The starting design was a 67-residue, three-helix minibinder against a putative DNA-binding domain-containing protein from Vibrio.

Target sequence: MQQQFSQSILMQNDEALPQIDATSTAEKQARFAVYRNNVYHSLTEALEEIYPVCRQVVGEDFFRMLAGHFIQRYPPTSPILSEYGAQFAEFSRSIPQLSSLPYFSELAQLEYQLLQLTHAADLPVLSITDIQQHLAECADPTQSVWQLTEPCQFWQTSYAVGLIYQAHQPNSAHMIQDIQWDKSEYLLLTKREHYGVFYSLSADEYHLLQRLQQGVTLEQASQNIAPDHFPELFSTLLQKPIIRAILPQ

Starting design: GNLTRQEYEIVTFLALAFAFEEYKKSRSEESINFVREAAKQAEIALKEIPDNKELTEMLKEVKELVS

Predicted starting complex, target first:
Amino acid sequence: MQQQFSQSILMQNDEALPQIDATSTAEKQARFAVYRNNVYHSLTEALEEIYPVCRQVVGEDFFRMLAGHFIQRYPPTSPILSEYGAQFAEFSRSIPQLSSLPYFSELAQLEYQLLQLTHAADLPVLSITDIQQHLAECADPTQSVWQLTEPCQFWQTSYAVGLIYQAHQPNSAHMIQDIQWDKSEYLLLTKREHYGVFYSLSADEYHLLQRLQQGVTLEQASQNIAPDHFPELFSTLLQKPIIRAILPQ
Amino acid sequence: GNLTRQEYEIVTFLALAFAFEEYKKSRSEESINFVREAAKQAEIALKEIPDNKELTEMLKEVKELVS
Repeated sequence: MQQQFSQSILMQNDEALPQIDATSTAEKQARFAVYRNNVYHSLTEALEEIYPVCRQVVGEDFFRMLAGHFIQRYPPTSPILSEYGAQFAEFSRSIPQLSSLPYFSELAQLEYQLLQLTHAADLPVLSITDIQQHLAECADPTQSVWQLTEPCQFWQTSYAVGLIYQAHQPNSAHMIQDIQWDKSEYLLLTKREHYGVFYSLSADEYHLLQRLQQGVTLEQASQNIAPDHFPELFSTLLQKPIIRAILPQ
Repeated sequence: GNLTRQEYEIVTFLALAFAFEEYKKSRSEESINFVREAAKQAEIALKEIPDNKELTEMLKEVKELVS
């Protein structure tokens, strides 16, 4: 009954009506039509909330048309609407009209991941004072192991979706026509002060942090980085609230 | 970007620690030059943060071993 009811709502199929009592068929159909429209409206609003930059890039009317096709293809399987749309990035790759925007799928993936991080648990991070105290207690700070917070995710993109996303934020200094959209980025996604965020990293910073996440020592993580680059790298590391623990070796 | 005082202390301390560890392991001409440059930066920093005991003690150890 629930699957048949879901099909009636999403596929505009009247097969669910027989489970209701012997009231007027026209009245039952009118009530299901109102309910079906409200569900489509709620799902469309959910997608608009998840993908505001994707919506800005393609425009309101086209985005609503995409949402309608997505809802028809991927009916909800959970009442948790913030998780609805997990397949939207993959779905968008099958849409011929989006072939002129090759970055769209990665932009959708970025927006979805940021929302999932916003809903993730808030986890503690070390303050600068905490870090300083831990280092004062190390016999050799180069052998210390720096643990990143659990939400940290590393993503080397194919397109400049970080810049495109930032260009659509309020008070952005970037003009979207100035962005080289086909340039790869090194992104760190995490949670900061209750929101999903990302940082655009240099290649050296990206690989340093990725090695730290693998559990090697600070010295091992710094291999193949020019020593005169260390002060800059350490400063950018400290300015991100992403360290949950420092363990002596 | 501008560093806070605590960030400057940590960055300077880690840079010196790395240079010193590399010197102790390799003793190469390159590592000697590296640790001497890091020691110069630590001396400059200590003019602004003279009460940093950890940096002071590490710099003293570096100067004793690297001379």

Helix 1 supplied most of the interface. At its beginning, binder Gln6 and Glu9 hydrogen-bonded to target Gln132. Further along, binder Ile10, Val11, Leu14 and Phe18 covered a largely nonpolar target surface that included Leu135, Trp146, Leu218, Phe230, Phe234 and Leu238. The far end lay beside the target's acidic Asp140 and Glu219, while helices 2 and 3 touched only lightly. Every structure here, like every gain, loss or tie, is a computational estimate rather than a measurement.

## Mutant 1: Y23F, A38Q, A45L

Per the predictions, Y23F in helix 1, with A38Q and A45L in helix 2, appeared to compromise binding. None of the original residues had touched the target consistently, and the mutant could not be placed reliably, so contacts did not explain the loss. The starting design remained the incumbent.

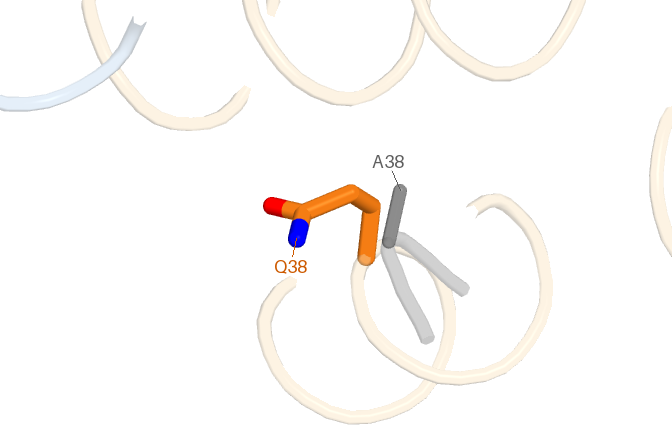
A38Q, with the old side chain gray and the new one orange; target residues, otherwise blue, are too distant to appear. These views use one predicted model apiece and draw its polar contacts as dashes; only those that persist from model to model count as bonds in the text.

## Mutant 2: F18A

F18A, in helix 1, was predicted to give a far worse binder and was dropped. Binder Phe18 had nestled among target Thr142, Leu218, Glu219, Ser222, Phe230 and Phe234, and with alanine no dependable binding geometry emerged. A lone methyl group probably left this pocket unfilled.

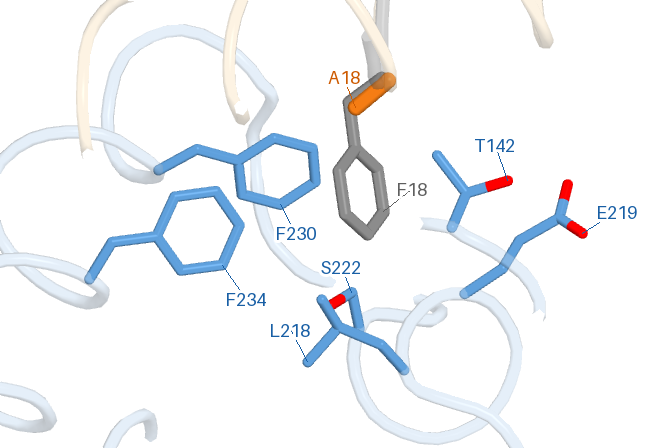
F18A, superimposed on the earlier pose, with target Leu218, Phe230 and Phe234.

## Mutant 3: E21F

Against the incumbent, E21F won on predicted affinity by a wide margin and was carried forward. Late in helix 1, binder Glu21 had rested on target Thr142 with its charge close to target Asp140. Phenylalanine lay against that aspartate instead, and binder Ala17 gained contact with target Pro141. Relief of repulsion between the two acids was the likely benefit.

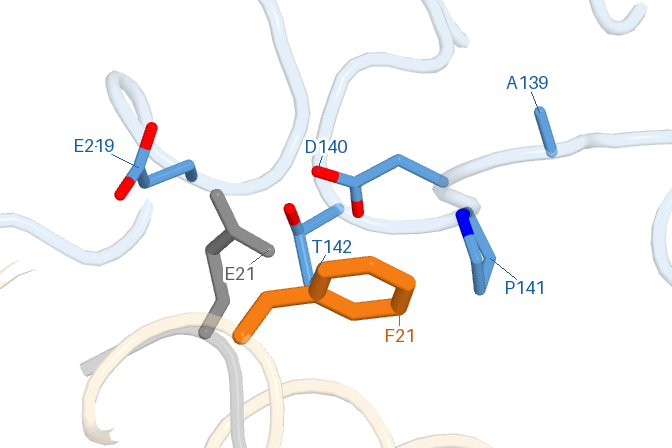
E21F beside target Asp140, Pro141 and Thr142.

## Mutant 4: L14W

With L14W in place, the modelled binder held the target far more loosely, so leucine stayed. In the middle of helix 1, binder Leu14 had fitted against target Leu135, Trp146 and Phe234. Tryptophan exchanged target Trp146 for Ala136 and Pro141, while binder Gln6 lost its hydrogen bond to target Thr129. The large ring may have pushed the helix out of its seat.

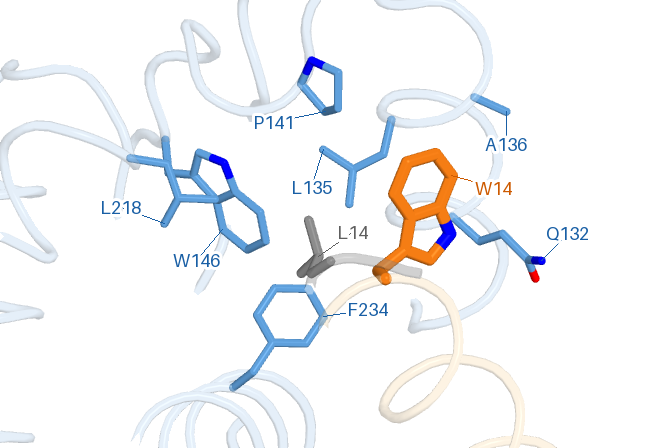
L14W among target Leu135, Ala136, Pro141, Trp146 and Phe234.

## Mutant 5: A19Q

A19Q was expected to bind about as tightly as the incumbent and was not kept. Binder Ala19, in helix 1, had made no lasting target contact, and glutamine only grazed target Pro227 and Phe230. The position seemed too peripheral for that reach to matter.

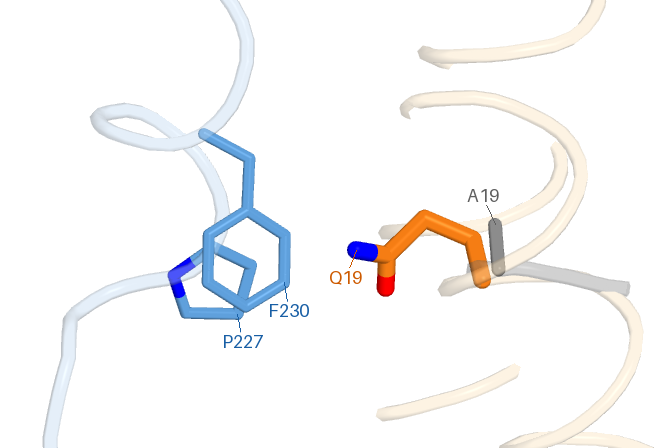
A19Q near target Pro227 and Phe230.

## Mutant 6: E54T

In the calculations, E54T appeared neutral, and glutamate was retained. Both side chains leaned from helix 3 onto target Ala136, suggesting that this small contact needed neither glutamate's charge nor its length.

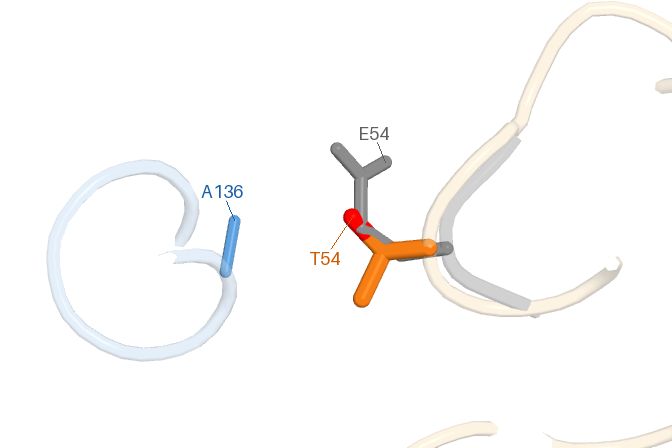
E54T next to target Ala136.

## Mutant 7: I10M

I10M made a far worse binder by prediction and was discarded. In helix 1, binder Ile10 had sat against target Gln132 and Leu238. Methionine also reached target Ile128 and Ile131, but binder Leu3 lost target Ser235 and binder Leu14 lost target Trp146. The longer, flexible chain apparently gained neighbours at the expense of the overall fit.

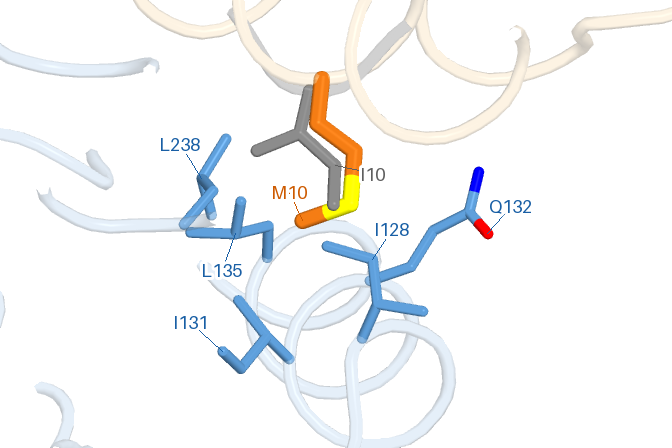
I10M with target Ile128, Ile131, Gln132 and Leu238.

## Mutant 8: L14M

L14M tied with the incumbent on computed affinity and was not adopted. Methionine kept target Leu135 and Phe234 and traded Trp146 for Pro141. Target Phe234 also lost binder Val11 and Phe18 while gaining Ile10. A pliable nonpolar chain of roughly leucine's size seemed to rearrange the packing at little net cost.

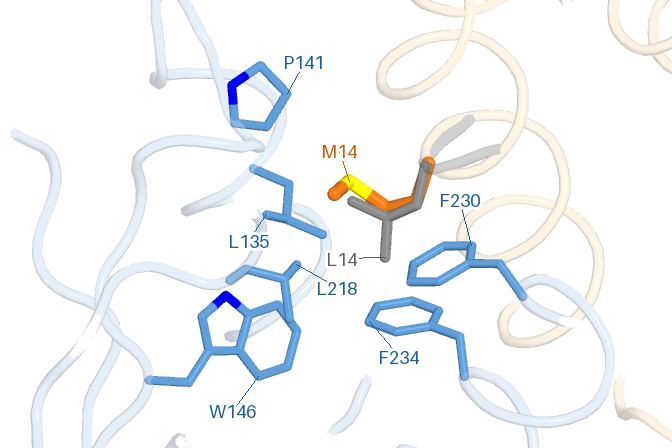
L14M among target Leu135, Pro141, Trp146 and Phe234.

## Mutant 9: F21N

Once F21N was introduced, predicted binding stayed much as before, and phenylalanine was kept. Asparagine gave up the contact with target Asp140 and hydrogen-bonded to target Glu219. That a small polar residue served equally well suggested that the earlier gain came mainly from removing the negative charge.

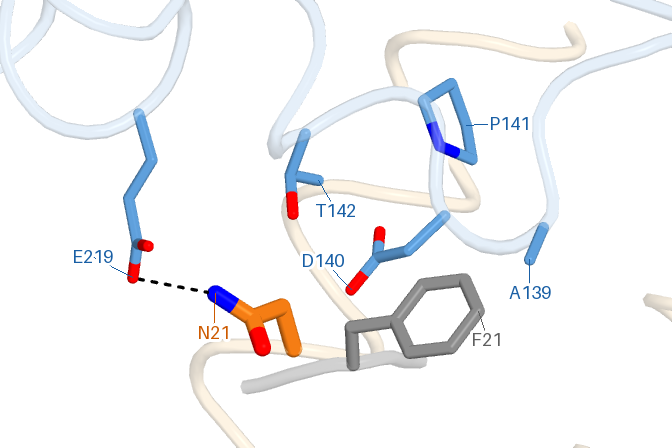
F21N near target Asp140 and Glu219.

## Mutant 10: A15T, E22R, E57K

The combination of A15T, E22R and E57K was expected to bind more tightly, and all three joined E21F in the incumbent. In helix 1, binder Glu22 had faced the like charge of target Glu219. Arginine formed a salt bridge there, displacing binder Lys25 as the partner, and it also hydrogen-bonded to the backbone of target Ser222 and lay against target Phe230.

On the same helix, binder Thr15 met target Pro231, where alanine had only brushed target Phe234. Neither residue at position 57, in helix 3, engaged the target steadily. The charge reversal at 22 was the most plausible contributor, but no mutant isolated it.

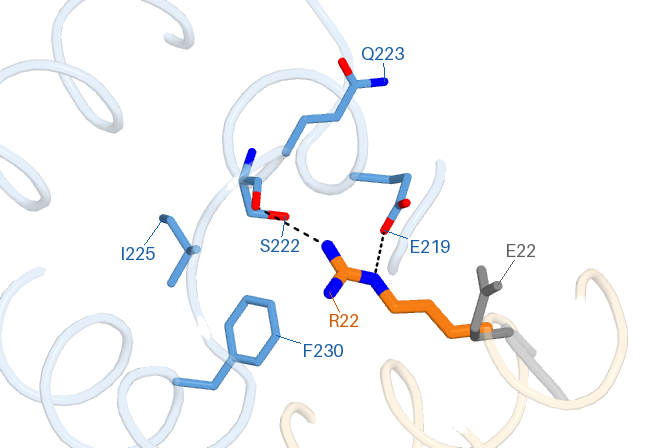
E22R with target Glu219, Ser222 and Phe230.

## Mutant 11: F18N, R22N, N52Q

As modelled, F18N, R22N and N52Q together appeared to weaken binding, and the incumbent stood. Binder Asn18 retained only target Phe230 from its pocket, and Asn22 lost all of arginine's contacts, although binder Lys25 paired with target Glu219 again. Binder loop residue 52 skimmed target Gln132 either way. The two helix 1 mutations probably caused the loss, in unknown shares.

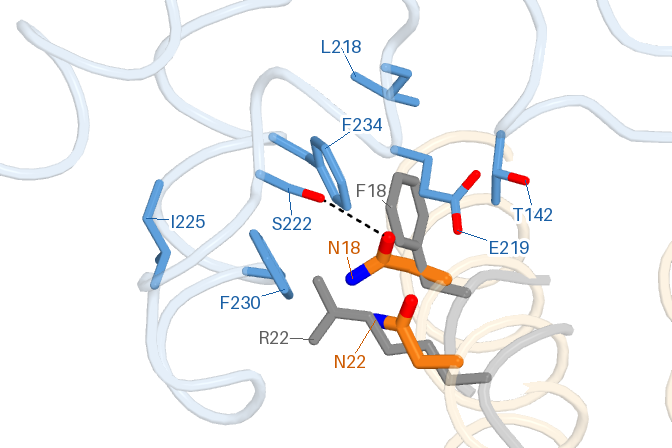
F18N and R22N facing target Leu218, Glu219, Ser222, Phe230 and Phe234.

## Mutant 12: F18I

F18I was predicted to yield a better binder and was carried forward. Isoleucine touched the same target residues as phenylalanine: Thr142, Leu218, Glu219, Phe230 and Phe234. Nearby, binder Phe21 moved from target Asp140 to Glu219, and binder Arg22 added a hydrogen bond to the backbone of target Ile225. A more compact hydrophobic group may have filled the pocket while letting its neighbours settle.

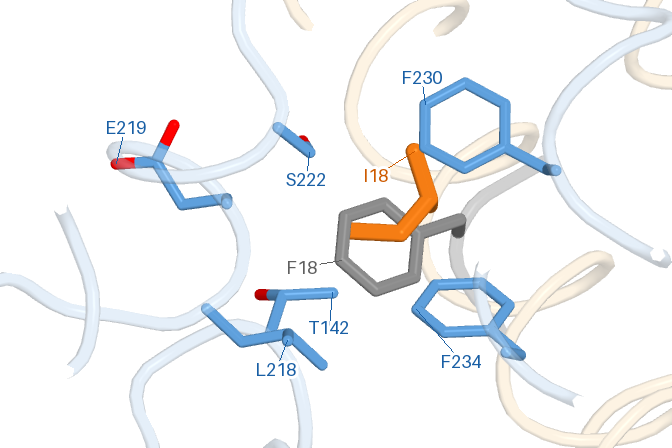
F18I among target Thr142, Leu218, Glu219, Phe230 and Phe234.

## Mutant 13: L3Y, I10E, E30W

Against the incumbent, the L3Y, I10E and E30W mutant lost heavily on predicted affinity and was set aside. The whole binder shifted. Its loop residue 3 moved from target Ser235 to Gln239, and in helix 2, Trp30 spread beyond target Pro227 to Ser222, Ile225 and Phe230. Binder residue 10 left target Gln132 and Leu238 for Ile128 and Thr129, taking over the hydrogen bond to Thr129 from binder Gln6. A charge in a nonpolar seat was a likely problem, though the three effects could not be separated.

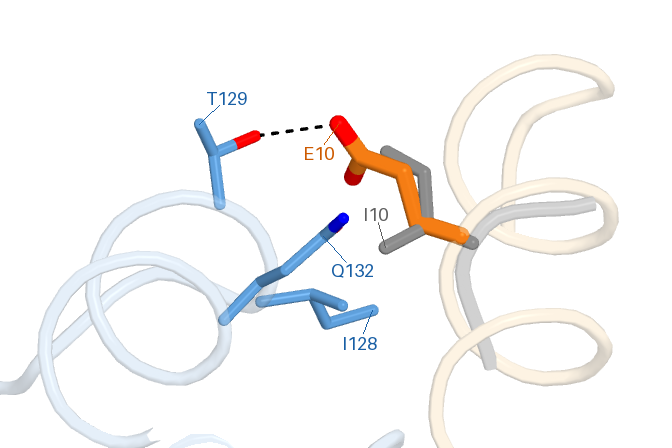
I10E, with the old binder superimposed on the new pose, near target Ile128, Thr129 and Gln132.

## Mutant 14: L14F

With L14F, the binder was computed to hold the target more loosely, so leucine stayed again. Phenylalanine kept target Phe234 but left Leu135 and Trp146 for Leu218, which binder Ile18 no longer touched. As with tryptophan, a rigid ring seemed to fit poorly where leucine and methionine could sit.

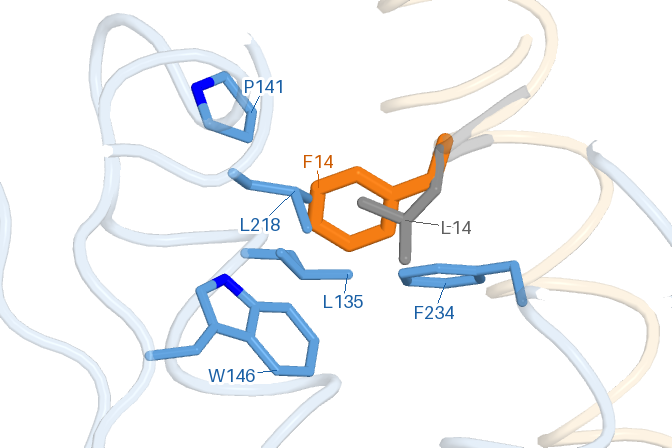
L14F with target Leu135, Trp146, Leu218 and Phe234.

## Mutant 15: E30V

E30V was expected to bind about as tightly as the incumbent and was not taken up. Binder Glu30 had rested on target Pro227, which valine scarcely reached, so this edge contact from helix 2 probably contributed little.

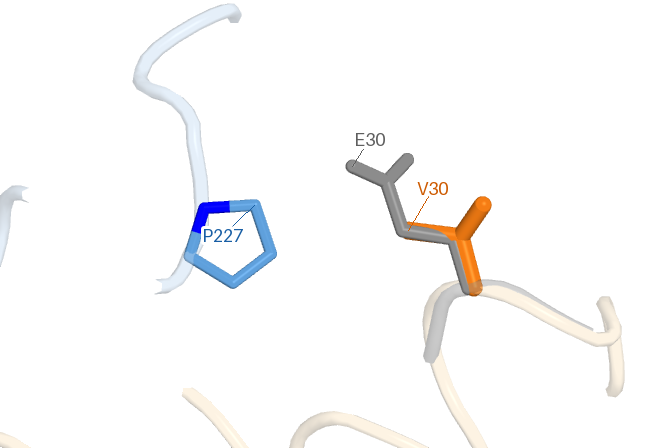
E30V beside target Pro227.

## The final design and what the target wants

The best design was mutant 12, which carried A15T, F18I, E21F, E22R and E57K. It was predicted to bind far better than the start, with a confidently modelled interface.

Final design: GNLTRQEYEIVTFLTLAIAFFRYKKSRSEESINFVREAAKQAEIALKEIPDNKELTKMLKEVKELVS

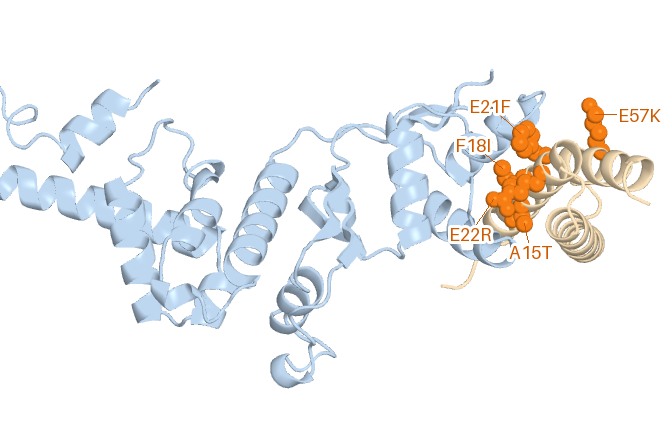
The final complex, with the target pale blue, the binder pale orange and side chains that differ from the start as orange spheres.

The predictions favored an interface carried by helix 1, with medium-sized aliphatic side chains at its centre: isoleucine at binder position 10, leucine or methionine at 14, and isoleucine at 18, where phenylalanine also served but less well. Near the target's Asp140 and Glu219, they favored an uncharged residue at binder position 21, either aromatic or polar, and probably arginine at 22, which was only tested in combination. Binder Gln6, Glu7 and Glu9 supplied hydrogen bonds but were never varied, while single mutations at 19, 30 and 54 made little difference.

The predictions argued against aromatic rings at binder position 14, alanine at 18, methionine at 10 and an acid at 21. On the weaker evidence of combined mutations, they also disfavored glutamate at 10 or 22 and a small polar residue at 18.